# Shaping a nanobody against an arsenate reductase family protein

The target is an arsenate reductase family protein, or possibly one domain of it: MALDFYWYPKCGTCRKAKKWLEDHGKEINGIHIAEQPPSKEKLKELYEKSGLELKKFFNTSGQKYRELGLKDKLQSMSEDEQLELLASDGMLIKRPITTDGSKVTVGFKEDQFKTYWL

The starting nanobody, numbered sequentially rather than by an antibody scheme, is: QVQLQESGGGLVQTGGSLRLSCKASGRTSGIAAMAWSRQAPGKQREFVASIYRRNGITYYSGSVKGRFTVSRDNAKETVYLQMNDLKPEDSAVYYCAAVVYDDDDDDDDAEVYWGRGTQVTVSS

Predicted complex (target, then binder):
């Protein structure tokens, strides 16, 4: 069954992750986060299935994150407000996000992918 | 940083049961999830089960769903894998993994620590 893969094709980390999955025989359904941004409802689903703190879904190394000063603001925002913010601009979303409809990973490290996707 | 020790492997007949344990020590506060993987000779390592610390959600591979149960004892920093109705195809080295985020770093990807593994052999 294909993995849903939320990515930005110009992101080097995303390309490494995609290649890793393909090299290990995984079929991928790529979703371009800038062109097909996930809805707030989809982001909430991914967040709840991930078991991670919502902060991990933010692209904290990104320019937009820094320009909005989110490092200092996120802890004063509700989860609903944070999800709404993530849905408003796909460039705020930490990528790639990988899921089989159940488990979810955010980001890419080879050992993380070996743990969840083999 | 995080050390993992698996135990509970061994030889069991088809249809039997085993319970694996994995104890985490060291800097365990950043552990977000614990997982079990397995690797049979000549095969790629594969996901078996995981459990998240924050919300207790569990996931299982299709091959073990309904037969294996992952659980945790947070006070002991230990995760368990109860394996029932074992089949010869379950024979493998079982590895514990800890998925860790650094609390001091805002944009750190997960680091994974692996145990040394414990052998499970299911005879016909």
């Amino acid at each position: 069954m294909a993995l849903d893969f939320y990515w930005y094709p110009k992101c080097g980390t995303c390309r490494k992750a995609k290649k890793w999955l393909e090299d290990h025989g995984k079929e991928i359904n790529g979703i371009h986060i800038a062109e097909q941004p996930p809805s707030k409802e989809k982001l909430k689903e991914l967040y709840e299935k991930s078991g991670l703190e919502l902060k991990k879904f933010f692209n904290t190394s990104g320019q937009k994150y820094r320009e909005l000063g989110l490092k200092d603001k996120l802890q004063s925002m509700s989860e609903d407000e944070q999800l709404e913010l993530l849905a408003s601009d796909g460039m705020l979303i930490k990528r790639p996000i990988t899921t089989d409809g159940s488990k979810v990973t955010v980001g890419f490290k080879e050992d993380q992918f070996k743990t969840y996707w083999l | 940083q995080v050390q993992l020790q698996e135990s509970g492997g061994g030889l069991v007949q088809t249809g039997g049961s085993l319970r694996l344990s994995c104890k985490a020590s060291g800097r365990t506060s950043g552990i977000a999830a614990m997982a079990w993987s397995r690797q049979a000779p000549g095969k790629q390592r594969e996901f078996v089960a995981s459990i998240y610390r924050r919300n207790g959600i569990t996931y299982y591979s299709g091959s073990v769903k309904g037969r294996f149960t992952v659980s945790r004892d947070n006070a002991k920093e230990t995760v368990y894998l109860q394996m029932n109705d074992l089949k010869p195809e379950d024979s493998a080295v079982y590895y514990c993994a800890a998925v860790v985020y650094d609390d001091d770093d805002d944009d750190d990807d997960a680091e994974v620590y692996w145990g040394r593994g414990t052998q499970v052999t299911v005879s016909s």

Every structure and every effect on binding here is a computational prediction, not a measurement.

## CDR2 and CDR3 at the target surface

What does R54S/D106F, with substitutions in CDR2 and CDR3, do to the starting nanobody? The modelled interface deteriorates sharply. Binder R54 originally rests against target Y47 and E53 and hydrogen bonds to the target's L52 backbone, while binder D106 forms a salt bridge with target K55. Serine lacks arginine's reach and phenylalanine cannot pair with a charge, so either could be responsible, but the variant has no reliable pose to inspect.

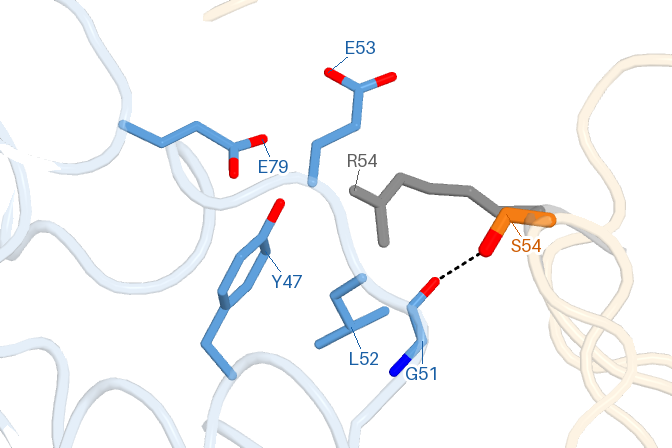
Binder R54S is shown near target Y47, L52 and E53, with the old side chain gray, the new one orange and target residues blue. Dashes in these pictures mark polar contacts in a single prediction; the discussion ignores those that don't recur across predictions.

How about Y59I/Y101R/E111M, in the same loops? Again the modelled interface is far poorer, and the binder cannot be placed with confidence. In the parent sequence, Y59 hydrogen bonds to the backbone of target K49 and S102, Y101 lies against target L52 and K56, and E111 has no stable partner. Isoleucine gives up the hydroxyl, and an arginine beside target K56 may be repelled.

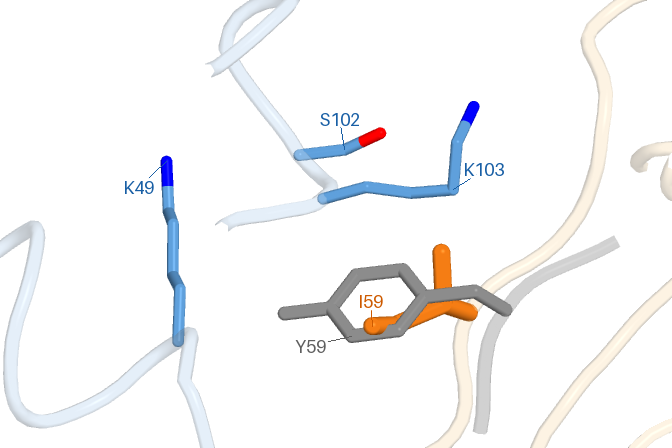
Binder Y59I appears with target K49, S102 and K103.

What happens with Y52N/I57R, both in CDR2? The modelled interface holds about level, so the parent sequence stays. Binder Y52 contacts target S50, G51 and Y116, hydrogen bonding to that tyrosine. Asparagine still touches target G51 but bonds to the K49 and S50 backbone instead, perhaps an even trade. Binder position 57 only grazes the target with either side chain.

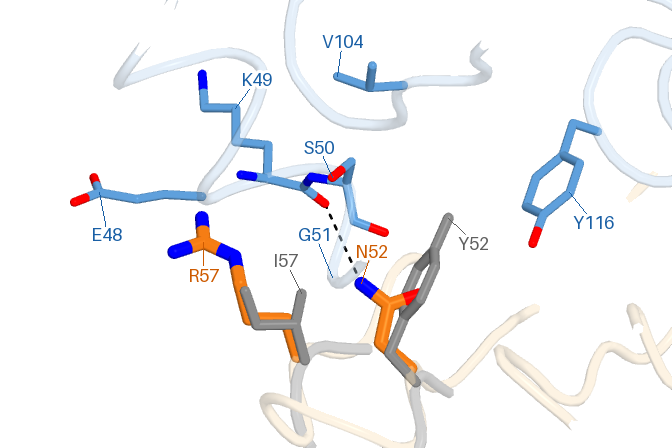
Binder Y52N/I57R is drawn beside target E48 through G51 and Y116.

Where does Y52V/R53K/A110P, spanning CDR2 and CDR3, lead? It leaves the modelled interface essentially unchanged and is not kept. Binder V52 touches only target G51, losing the tyrosine's hold on target S50 and Y116. Binder position 53 has no lasting contact before or after, and P110 meets target Q112 as alanine does. Next door, binder E111 gains a salt bridge to target K109.

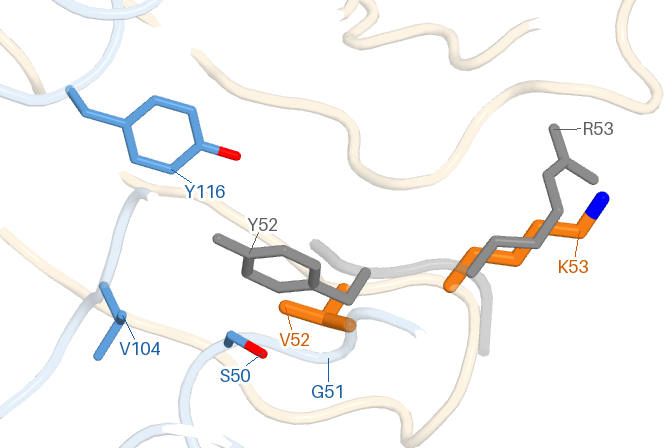
Binder Y52V/R53K is shown with target S50, G51, V104 and Y116.

And R53K/A110P alone? The modelled interface improves, and this becomes the parent sequence. Neither residue changes partners, but binder D108 and E111 gain salt bridges to target K56 and K109, respectively, while binder D107 loses a hydrogen bond to target T60. Proline may stiffen CDR3 into a useful shape, though its effect cannot be separated from that of R53K. Comparison with the previous trial suggests that Y52V cancels the pair's benefit.

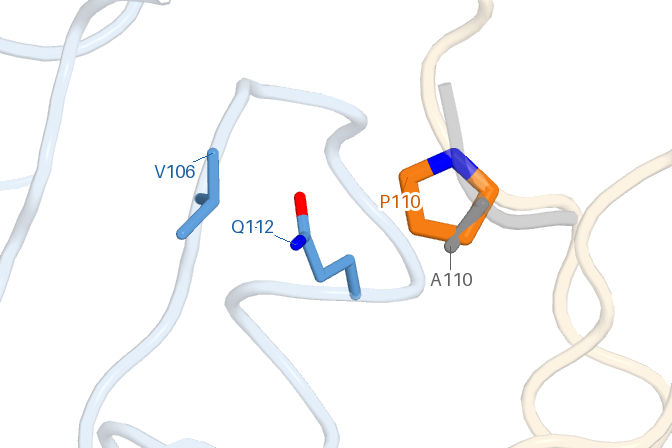
Binder A110P appears alongside target V106 and Q112.

## CDR3 and the target's lysines

What comes of I57Y/Y101T/E111W, in CDR2 and CDR3? A large deterioration of the modelled interface follows. Binder T101 still reaches target K56 but no longer L52, and binder W111 leans on target K109 without the salt bridge. The pairing of binder D108 with target K56 also disappears, while binder position 57 stays peripheral. Lost aromatic packing and lost charge pairing are both plausible causes.

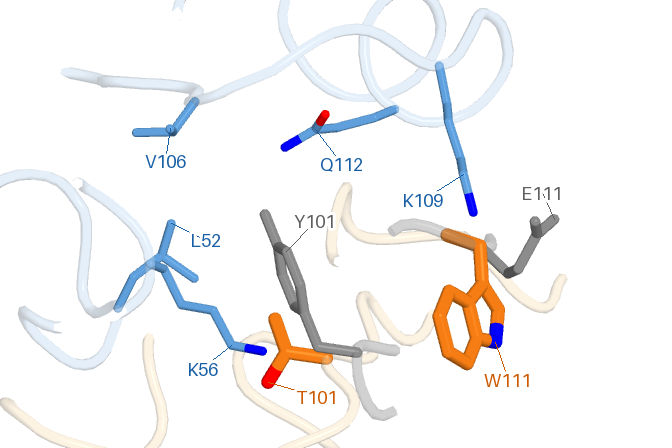
Binder Y101T/E111W is drawn with target L52, K56, K109 and Q112.

How does CDR3 respond to D108N/D109S? The modelled interface deteriorates. Binder D108 and D109 form salt bridges with target K56 and K94, respectively. Their neutral replacements stay in contact, with N108 hydrogen bonding to the backbone of target K55 and F58, and S109 resting on target K109. Among so many lysines, new hydrogen bonds apparently do not repay the lost negative charge.

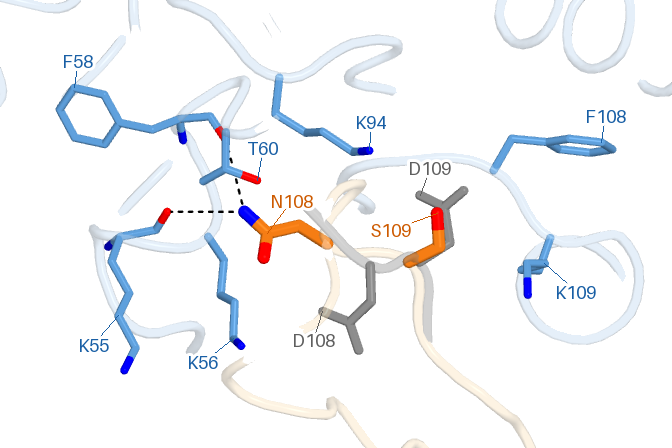
Binder D108N/D109S is shown among target K55, K56, F58, K94 and K109.

What about A33F/Y101F, in CDR1 and CDR3? The modelled interface deteriorates severely, leaving no trustworthy pose. Binder A33 only brushes target Y116, and there may be no room for a ring in its place. Binder F101 retains the ring that tyrosine lays against target L52 and K56 but drops the hydroxyl. This trial cannot distinguish crowding from a need for that hydroxyl.

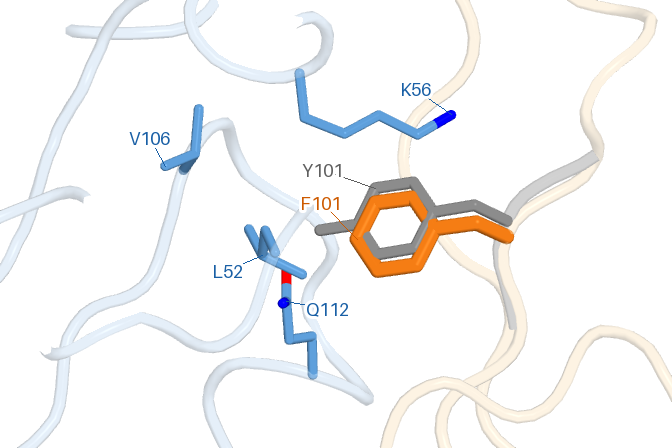
Binder Y101F appears with target L52, K56, V106 and Q112.

How does Y59G/D107N/P110F fare across CDR2 and CDR3? It yields a poorer modelled interface. Glycine gives up binder Y59's contacts with target K49, S102 and K103. Binder position 107 switches its hydrogen bond from target S61 to K56, and binder F110 adds contact with target K109 while keeping Q112. Elsewhere, binder Y52 lets go of target Y116, so the losses in CDR2 may outweigh anything CDR3 gains.

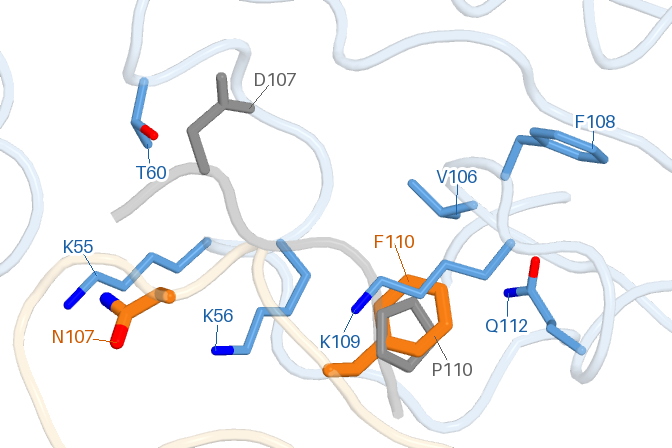
Binder D107N/P110F is drawn near target K56, T60, K109 and Q112.

## Around the target's E48 to L52 stretch

What does A32V/Y52Q/I57L do in CDR1 and CDR2? The modelled interface improves, and all three substitutions join the parent sequence. Binder V32 turns a glancing touch on target L52 into hydrophobic packing. Binder Q52 gives up target Y116 and hydrogen bonds to the backbone of target K49, S50 and G51, a job well suited to a flexible amide. Binder L57 remains marginal, while R54 gains a hydrogen bond to target Y47 and a salt bridge to target E79. The valine and glutamine look like the contributors, but neither is tested alone.

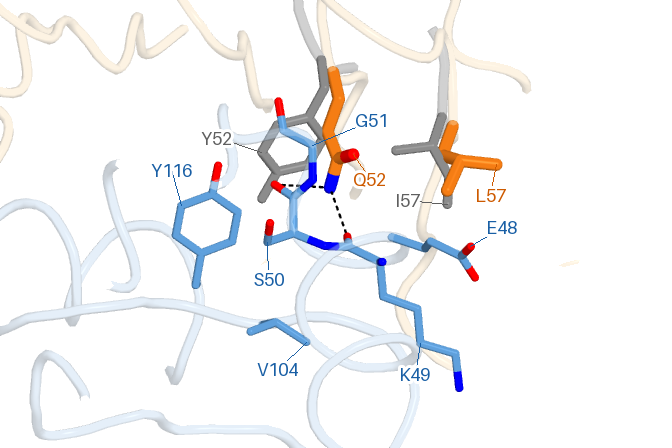
Binder Y52Q/I57L is shown beside target E48 through G51 and Y116.

What follows from Y59F/E111S, in CDR2 and CDR3? An improvement in the modelled interface carries both into the parent sequence. Binder F59 keeps its ring against target S102 and K103 but loses the hydrogen bond to target K49, and binder S111 gives up the salt bridge to target K109. Those polar links seem dispensable, although the contacts do not explain the gain.

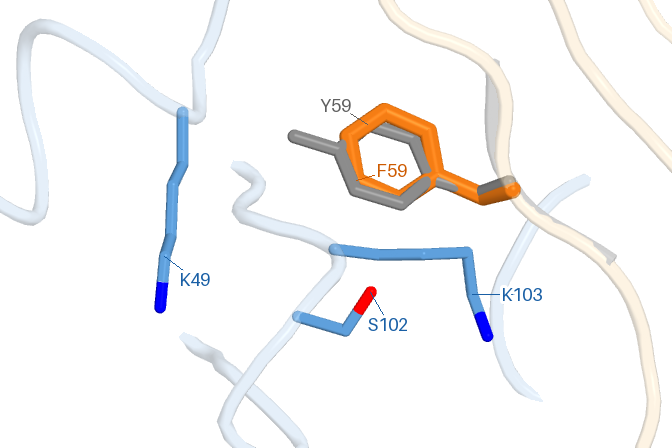
Binder Y59F is drawn with target K49, S102 and K103.

How do the same loops take S50W/Q52G/Y101G? The modelled interface deteriorates markedly. Binder S50 hardly reaches target Y116, whereas tryptophan presses against it and adds a hydrogen bond. Neither glycine holds a contact, however, so binder Q52's backbone bonds and Y101's packing against target L52 and K56 vanish. Glycine may also loosen the loops, and any benefit from the tryptophan is masked.

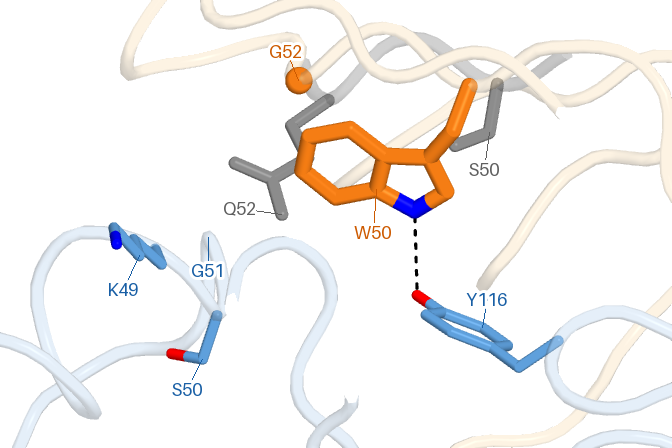
Binder S50W/Q52G appears near target K49, S50, G51 and Y116.

What is the effect of R54W/Y101K, again in CDR2 and CDR3? The modelled interface is much worse, with no dependable placement of the binder. In the parent sequence, R54 bonds to target Y47 and the L52 backbone and pairs with target E79, a network that a neutral, rigid tryptophan is unlikely to reproduce. Lysine at binder position 101 would also put a positive charge near target K56.

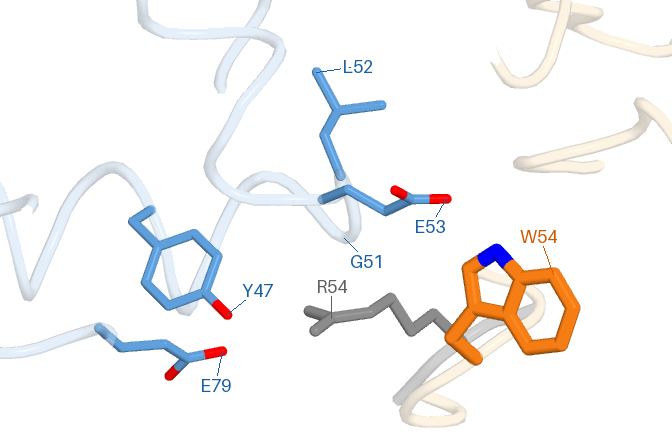
Binder R54W, laid onto the parent sequence's pose, is shown with target Y47, L52 and E79.

Where does N55I/A97S, in CDR2 and at the base of CDR3, take the design? The modelled interface deteriorates steeply, and the pose becomes uncertain. Binder N55 hydrogen bonds to the backbone of target E48, which an isoleucine side chain cannot do. Binder A97 only skims target T115, though serine there might disturb the nanobody's own packing.

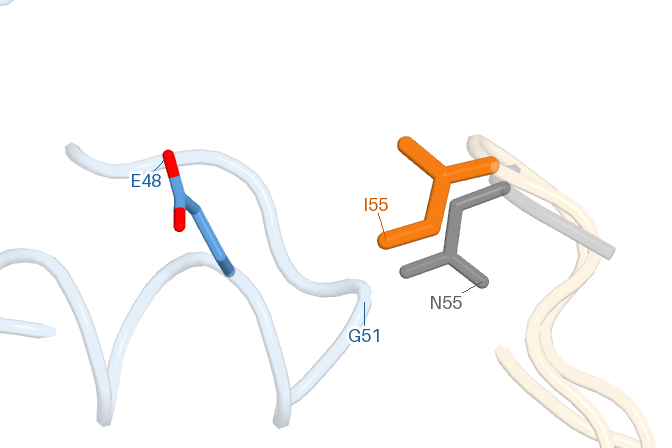
Binder N55I appears beside target E48 and G51.

What does V32W/D108E bring to CDR1 and CDR3? The modelled interface deteriorates. Binder W32 keeps target L52, reaches Y116 and bonds to the target's S50 and G51 backbone. Yet binder Q52 and R54 lose their packing against target G51, and R54 loses its bond to target Y47, suggesting that the large ring displaces its neighbors. Binder E108 loses the salt bridge to target K56 despite keeping the charge.

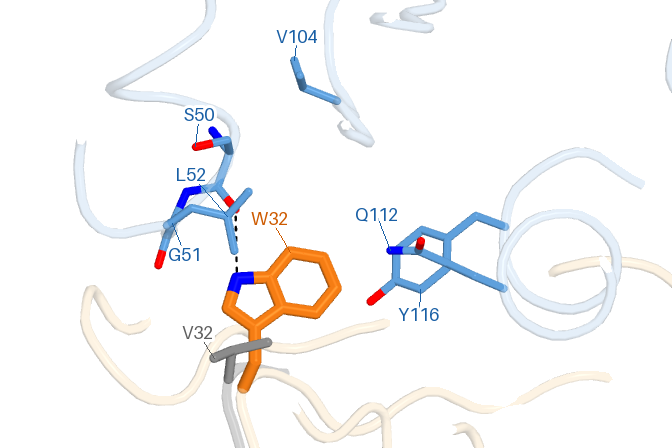
Binder V32W is drawn with target S50, G51, L52 and Y116.

## The whole interface

The best design carries A32V/Y52Q/R53K/I57L/Y59F/A110P/E111S, and its interface is confidently modelled and greatly improved over the start: QVQLQESGGGLVQTGGSLRLSCKASGRTSGIVAMAWSRQAPGKQREFVASIQKRNGLTFYSGSVKGRFTVSRDNAKETVYLQMNDLKPEDSAVYYCAAVVYDDDDDDDDPSVYWGRGTQVTVSS

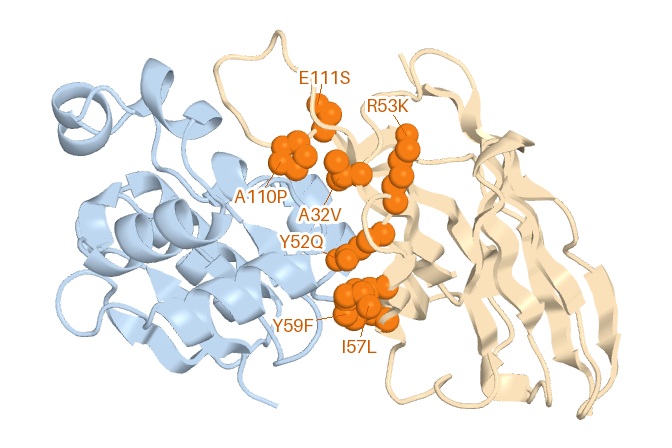
The final complex shows the target in pale blue and the binder in pale orange, with side chains that differ from the start as orange spheres.

The predictions favor a binder that meets the target's E48 to L52 backbone with polar side chains: Q52, N55 and R54, whose charge also pairs with target E79. They favor a modest hydrophobe at binder position 32 and tyrosine at 101, both against target L52, plus a ring at binder position 59 against target S102 and K103.

In CDR3, the favored arrangement has aspartates at 107, 108 and 109 facing target K109, K56 and K94, followed by a proline against target Q112. Binder V99 and V112 and framework residues Q44, F47 and W114 cover the target's C-terminal stretch, though no trial varies them.

The predictions argue against neutralizing those aspartates, lengthening binder D108, placing bulky rings at binder positions 32 or 33, and replacing binder R54 or N55. Every variant lacking binder Y101 fares far worse. Because substitutions are tried in groups, each of these preferences remains an inference.